The target is a C-type lectin domain-containing protein from Drosophila.

Target sequence: MCKHFLLLLLLGALSLKATPIDAAAIRRPSLVNATPIGQKIYYIEESLRVNWFHASNLCRQLNGFLVNLESEKELVELSARLHPAKSYWLSLYELATPGVYASQATGKDAQFLRWSAGQPDNIGGVEHCVELWRPGSWFQMNDASCETPLHFICELGAESD

Starting minibinder sequence: ATRPTQDELRAAARAQAEAHGIDLEPLEAATDDDDYENLYRQQKKQGIDESRELQEAFRRFRQ

This is the structural model for those sequences.
């Protein structure tokens, strides 16, 4: 335990501002966090951390879905808006067919994958959901336990008028 | 001749990250316990041995 926390101490501000804020319980996502990029509009949640199932439900409540990345260009452009120390749930999961990643947004097999080196590794046989994380200089995909509390990105739809 | 400051400890963690080829931007952007917990989870997933990293940082820092 102490060894695992020494890195945190080396990094630590004494940010005891682990705000115990239930703000997430009262906050509805708003257009203030909506980010139009190309033909898509994203909601990037960077305050609330939830498991993958809850993130999926929250995106549906916004009339959207967990982000369904479709290209390297989209990944690069979205990544420029992300916080380097955070991880974000994506629409991808492996629960329907072992070894096959599908999108919860489309119900089809993944069209675009960008794994980190050595991933997916399905550690312990329990990592079936996909996060966007930044293990080096770029955001990349990693398989993680669907129960892990992470931030998330919703795709809200195409920008139009 | 005082104990290291938090900034000096951050510099040691930076030197450790550089020794392992880890990009420093996530570490420098972290602001709260959730961020540090996520970075720790990522390091464990990547197989970084925090005991050896910490020992090296302290050794360099105390010189």

All structures and binding outcomes here come from prediction, and none is measured.

## Candidate 1

Q: What does Asp23→Leu do to the starting binder, the first incumbent?

A: Computed binding goes down sharply, and the edit is dropped. Asp23, in a binder loop, forms a salt bridge with target Arg134 and rests against target Gly136. The leucine variant cannot be placed confidently, which suggests that this polar patch suits an acid better than a hydrocarbon.

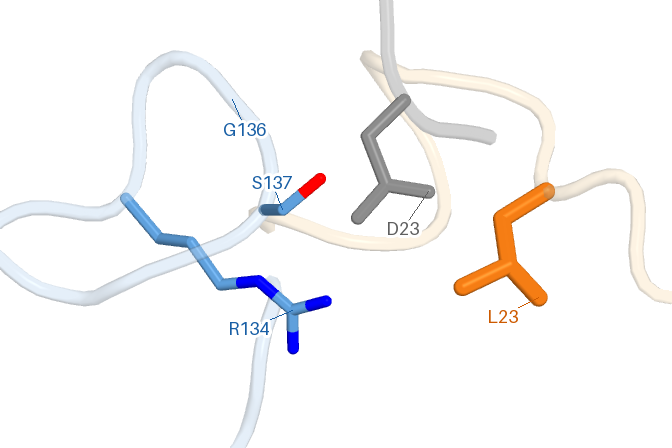
Asp23→Leu overlaid on the incumbent's pose near target Arg134, Gly136 and Ser137, with the old side chain gray, the new one orange and target residues blue. The close-ups each come from a single predicted structure, whose polar contacts are dashed; only those that persist from model to model count as bonds in the text.

## Candidate 2

Q: How does Asn38→Tyr + Tyr40→Gln fare in helix 3?

A: The predicted effect is negative, so the incumbent stays. Binder Asn38 hydrogen-bonds to the target's Ala85 backbone and Ser87, while binder Tyr40 has no steady contact. No reliable pose emerges. A bulky ring may not reproduce asparagine's short-range bonds, though either edit could be responsible.

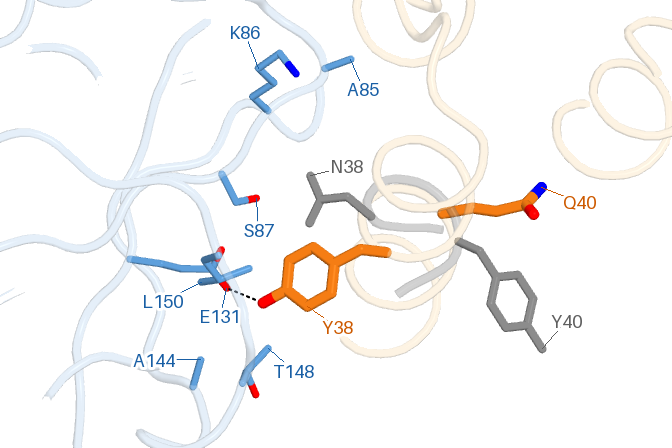
Asn38→Tyr + Tyr40→Gln, with target Ala85, Lys86 and Ser87.

## Candidate 3

Q: What follows from Tyr40→His + Lys45→Phe?

A: This candidate is expected to be a weaker binder and is set aside. From helix 3, Lys45 forms salt bridges with target Asp121, Glu127 and Asp143. Phenylalanine has no charge to offer these acids, a likelier cause than the edit at non-contacting position 40, but the new pose is uncertain.

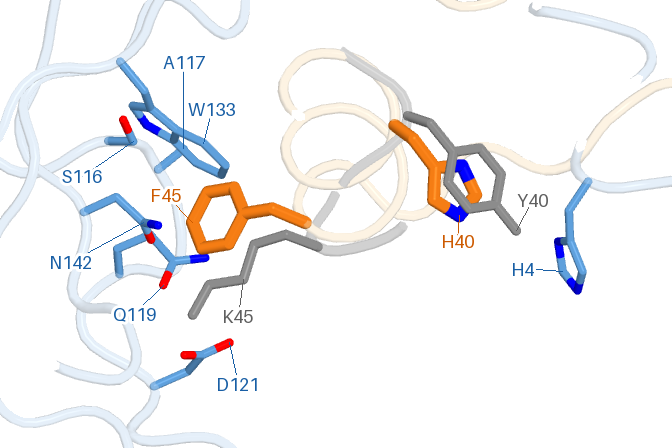
Tyr40→His + Lys45→Phe overlaid on the incumbent's pose, with target Gln119, Asp121 and Trp133.

## Candidate 4

Q: How does Asn38→Leu + Tyr40→Phe compare with the incumbent?

A: Computed binding goes down, and neither edit is kept. Leucine is close to asparagine in size, but its side chain cannot hydrogen-bond to target Ala85 or Ser87. Polarity may therefore matter at binder position 38, although the second edit and an unreliable pose leave this open.

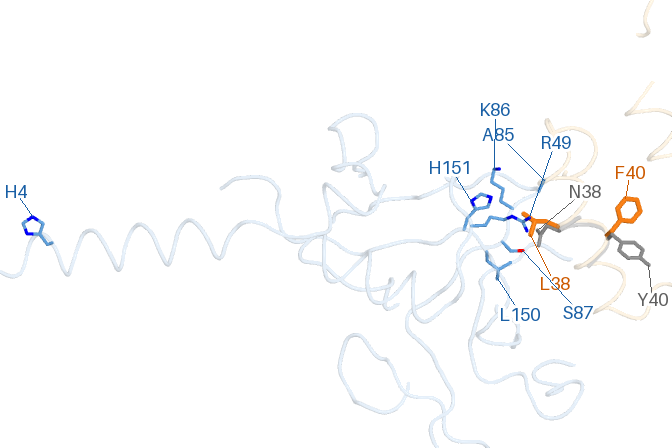
Asn38→Leu + Tyr40→Phe, with target Arg49, Ala85 and Ser87.

## Candidate 5

Q: What is the effect of Gln6→Ser + Ala29→Gly?

A: The predicted effect is negative, and the incumbent holds. Gln6 in helix 1 has no steady contact, whereas Ala29 in helix 2 makes a backbone hydrogen bond to target His83 and lies against target Pro84. The candidate has no dependable placement, perhaps because glycine loosens the helix and removes a packing methyl group.

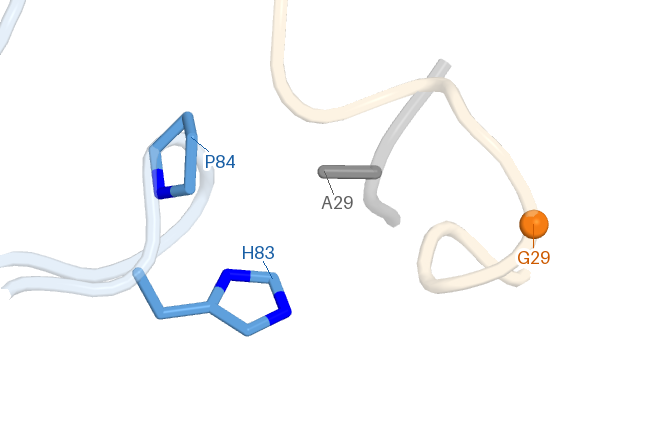
Ala29→Gly, with target His83 and Pro84.

## Candidate 6

Q: What happens with Asp35→Phe in helix 3?

A: A weaker binder is expected, so Asp35 stays. It sits against target Ala85 and pairs with the positive charge of target Lys86. Losing that pairing or adding bulk could explain the drop, but the phenylalanine's contacts cannot be modelled confidently.

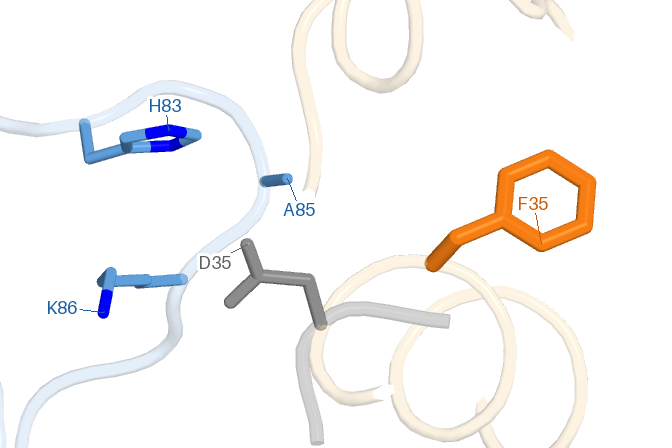
Asp35→Phe, with target His83, Ala85 and Lys86.

## Candidate 7

Q: What happens with Gln42→Ile, further along helix 3?

A: Computed binding goes up, making this the incumbent. Gln42 hydrogen-bonds to target Ser87 and leans on target Trp133. Isoleucine gives up the bond but packs against both Trp133 and Pro135 of the target, whose rings plausibly suit a branched hydrocarbon. The pose also shifts, and binder Asp23 gains a hydrogen bond to target Ser137.

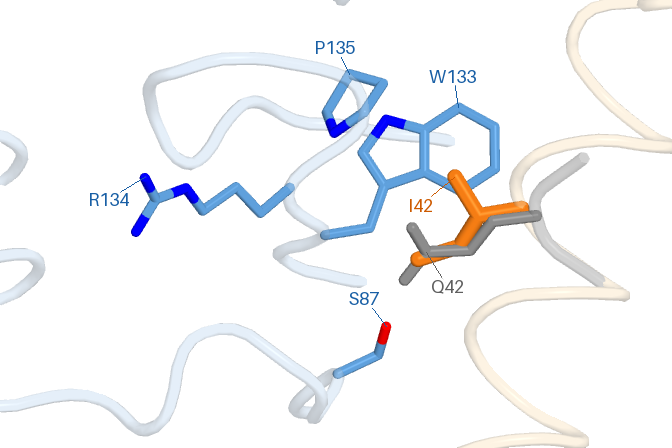
Gln42→Ile, with target Ser87, Trp133 and Pro135.

## Candidate 8

Q: With Ile42 in place, how does Ala30→Val + Asn38→Tyr fare?

A: The predicted effect is strongly negative, and both edits are dropped. Ala30, in a binder loop, only grazes target His83 and Ala85. Tyrosine again replaces the asparagine that bonds to target Ala85 and Ser87, and again no trustworthy pose results. That casts suspicion on binder position 38 without clearing the valine.

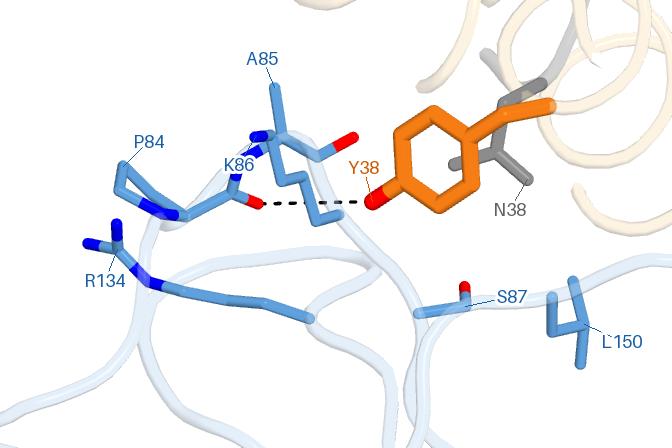
Asn38→Tyr, with target Pro84, Ala85 and Ser87.

## Candidate 9

Q: What does Ala30→Leu + Lys45→Arg do?

A: Computed binding goes far down, leaving the incumbent in place. Arginine keeps the positive charge facing the target's acids, so charge loss is not the explanation. Leucine may crowd target His83 and Ala85, or arginine may fit poorly here. Without a credible pose, the contacts cannot decide.

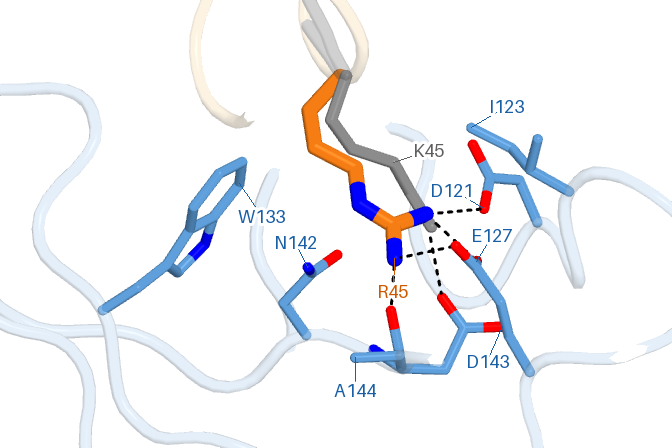
Lys45→Arg, with target Asp121, Glu127 and Asp143.

## Candidate 10

Q: How does Asp35→Thr compare?

A: It is expected to be a weaker binder and is not kept. Threonine touches target Ala85 and Lys86 but loses the salt bridge to the latter. The pose shifts, and binder Ala29 loses its backbone bond to target His83. Together with the phenylalanine result, this suggests that binder position 35 benefits from negative charge.

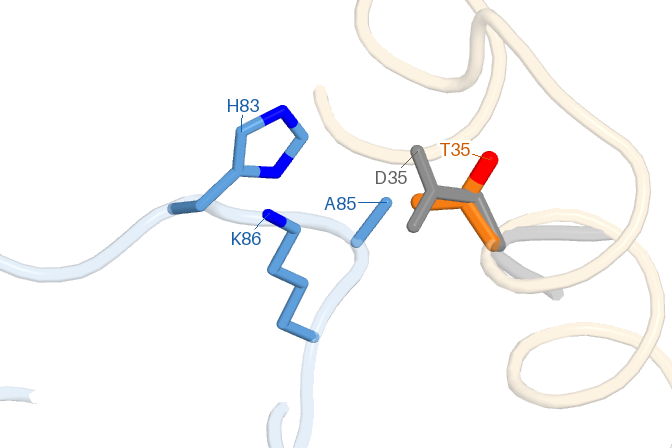
Asp35→Thr, with target His83, Ala85 and Lys86.

## Candidate 11

Q: What follows from Ala17→Leu + Asp49→Ala?

A: The predicted effect is positive, and both edits join the incumbent. Neither position, in helix 1 and a loop respectively, steadily contacts the target before or after. The pose shifts, bringing binder Gln46 against target Trp133 and taking binder Glu25 off target Pro84. The benefit may act through the binder's fold and cannot be assigned to either edit.

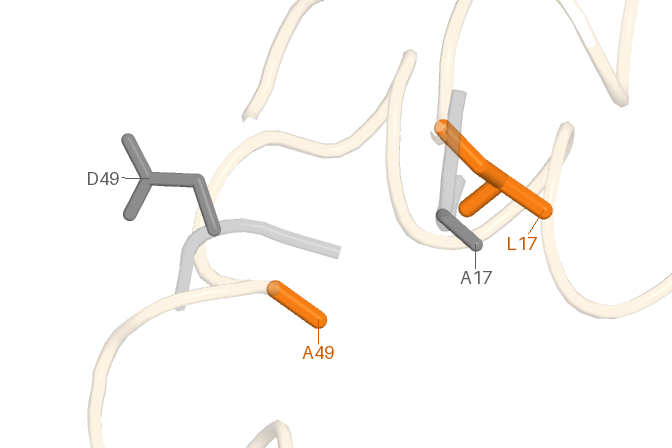
Ala17→Leu + Asp49→Ala, with no target residue near enough to draw.

## Candidate 12

Q: What does Glu50→Gly do?

A: Computed binding is essentially unchanged, so the incumbent stays. This binder loop position has no steady target contact with either residue, so removing the acid costs no direct interaction.

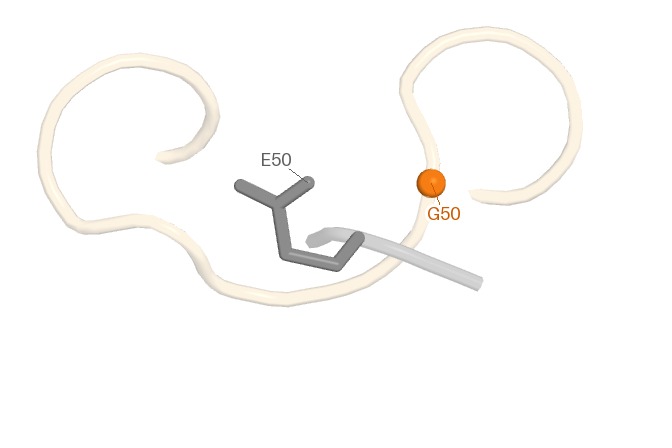
Glu50→Gly, with no target residue in drawing range.

## Candidate 13

Q: What about Pro4→Glu in helix 1?

A: The predicted effect is about neutral, and the edit is not adopted. It swaps a rigid ring for a flexible, charged side chain, but neither engages the target consistently.

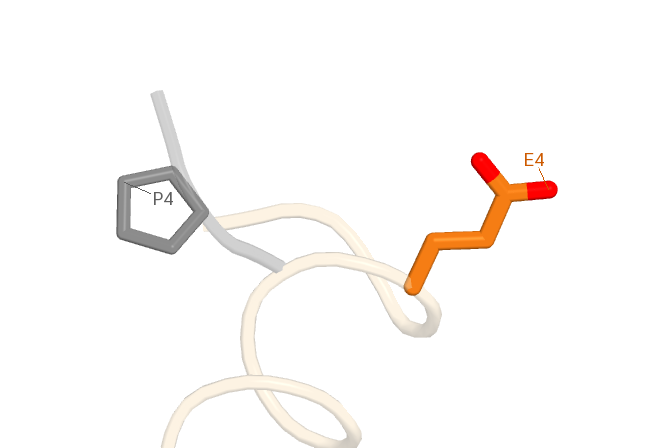
Pro4→Glu, with the old binder overlaid on the new pose and no target residue nearby.

## Candidate 14

Q: How does Ala13→Met + Phe58→Trp fare?

A: It is expected to be a much stronger binder and becomes the incumbent. Neither site, in helices 1 and 4, has steady target contact before or after. Elsewhere, binder Asp23 settles against target Ser137, and binder Glu25 against target Pro84 and Arg134. Binder Asp23 loses its salt bridge to target Arg134, and binder Gln46 leaves target Trp133. The larger side chains may improve the binder's internal packing, but these mixed contact changes do not explain so large a gain.

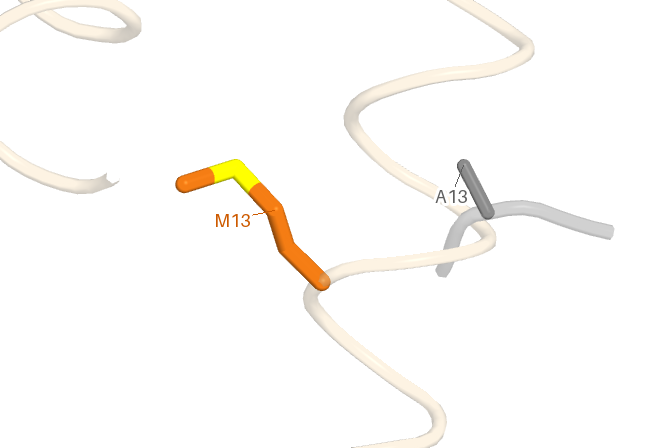
Ala13→Met, with the old binder overlaid on the new pose and no target residue nearby.

## Candidate 15

Q: What is the effect of Glu25→Val + Arg41→Leu?

A: Computed binding stays about level, and the incumbent remains. In helix 2, valine keeps Glu25's packing against target Pro84 and Arg134 but loses its salt bridge to the latter. In helix 3, leucine gives up Arg41's contacts with target Ser87, Glu131 and Thr148. Other changes may compensate: binder Asp23 trades its hydrogen bond to target Ser137 for a salt bridge to target Arg134, and binder Gln46 bonds to the backbone of target Pro135.

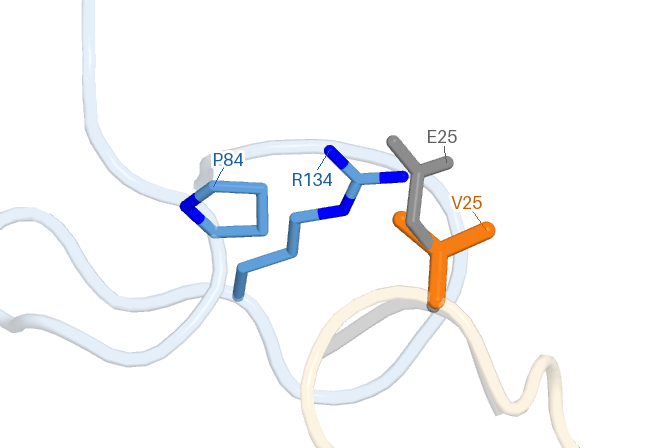
Glu25→Val, with target Pro84 and Arg134.

## Candidate 16

Q: What happens with Ala30→Gln + Lys45→Tyr?

A: A much weaker binder is expected, and the pair is discarded. Tyrosine cannot replace Lys45's salt bridges to target Asp121, Glu127 and Asp143, while glutamine adds bulk where Ala30 just brushes the target. Either could contribute, and the modelled complex is too uncertain to show which.

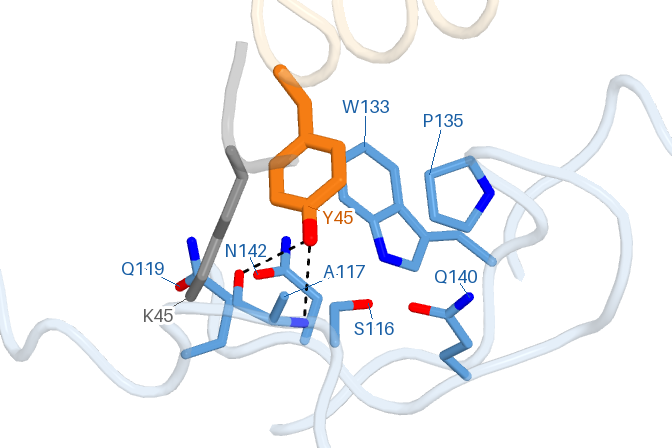
Lys45→Tyr, with target Gln119, Trp133 and Asn142.

## Candidate 17

Q: What does Pro4→Glu + Glu50→Gly do as a pair?

A: Computed binding goes up, and both edits are carried forward. Neither position has steady target contact, though binder Gln46 gains a hydrogen bond to the backbone of target Pro135. Each edit alone is neutral on an earlier incumbent, so the gain may depend on their combination or on the binder's Met13 and Trp58.

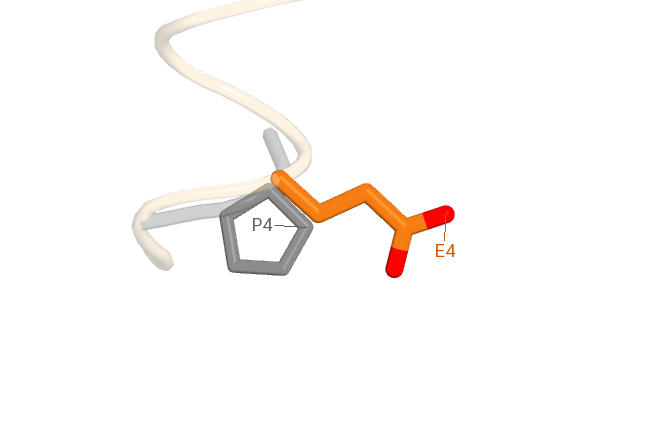
Pro4→Glu, with no target residue close enough to show.

## Candidate 18

Q: How does Glu25→Asp + Ile42→Thr compare?

A: The predicted effect is strongly negative, so the incumbent stands. The shorter Asp25 hardly reaches target Arg134, losing the salt bridge and the packing on target Pro84. Thr42 still meets target Trp133 and Pro135, but is smaller and more polar than isoleucine. Binder Pro26 also loses contact with target Arg134, and binder Asp23 switches from target Ser137 to Arg134. Poorer packing at either edited site is a plausible cause.

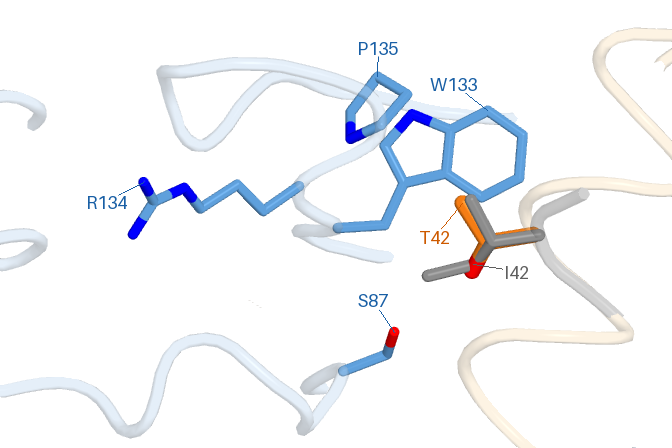
Ile42→Thr, with target Ser87, Trp133 and Pro135.

## Candidate 19

Q: What follows from Lys45→Arg + Gln46→Ser?

A: Computed binding barely moves, and the incumbent is retained. Arginine reproduces lysine's contacts, including the salt bridges to target Asp121, Glu127 and Asp143. Serine loses Gln46's hydrogen bond to target Pro135 and only skims that residue. Arginine's fit here hints that Ala30→Leu drives the loss in candidate 9, although the surrounding sequences differ.

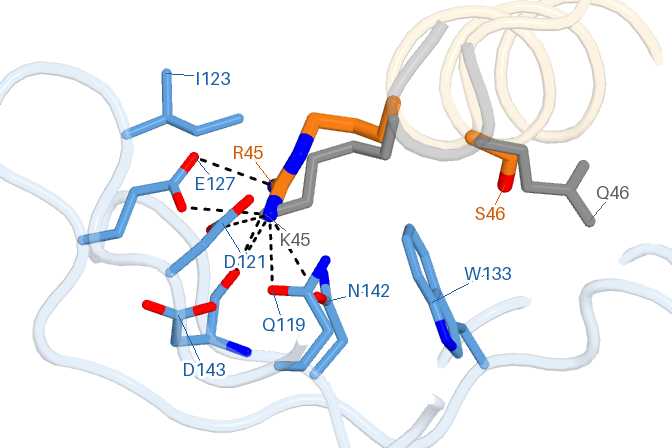
Lys45→Arg + Gln46→Ser, with target Asp121, Glu127, Trp133 and Asp143.

## The best design and what the predictions favor

Candidate 17 ranks highest, with computed binding far above the start. It carries Pro4→Glu + Ala13→Met + Ala17→Leu + Gln42→Ile + Asp49→Ala + Glu50→Gly + Phe58→Trp, and its interface is modelled with confidence.

Final sequence: ATRETQDELRAAMRAQLEAHGIDLEPLEAATDDDDYENLYRIQKKQGIAGSRELQEAWRRFRQ

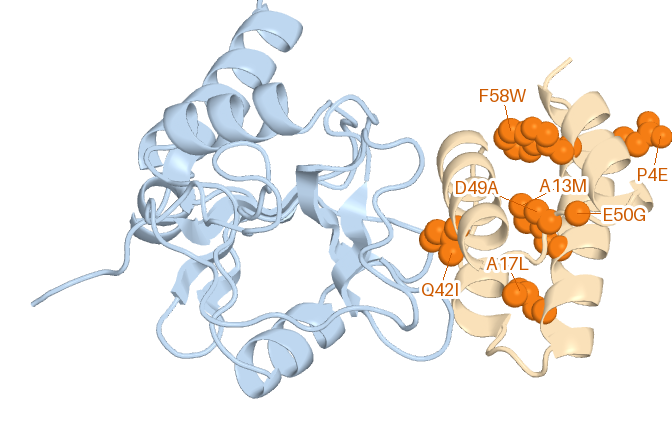
The whole final complex, with the target pale blue, the binder pale orange and side chains that differ from the start as orange spheres.

The predictions favor an interface built mainly on binder helix 3. Position 45 calls for a positive side chain, lysine or apparently arginine, facing target Asp121, Glu127 and Asp143. At position 42, hydrophobic isoleucine suits target Trp133 and Pro135. An acid at 35 pairs with target Lys86, and asparagine at 38 bonds to target Ala85 and Ser87. Binder Asp34 and Glu37 pair with target Arg49, but their importance is untested.

Outside that helix, the models favor aspartate at binder position 23, small alanines at 29 and 30, and a side chain at 25 that packs against target Pro84 and Arg134. Positions without target contact matter too, notably the pair Met13 and Trp58.

The clearest edits to avoid are leucine at binder position 23 and uncharged replacements at 35. Paired edits also argue, less firmly, against aromatics at 45, tyrosine or leucine at 38, glycine at 29, larger residues at 30, and Asp25 combined with Thr42.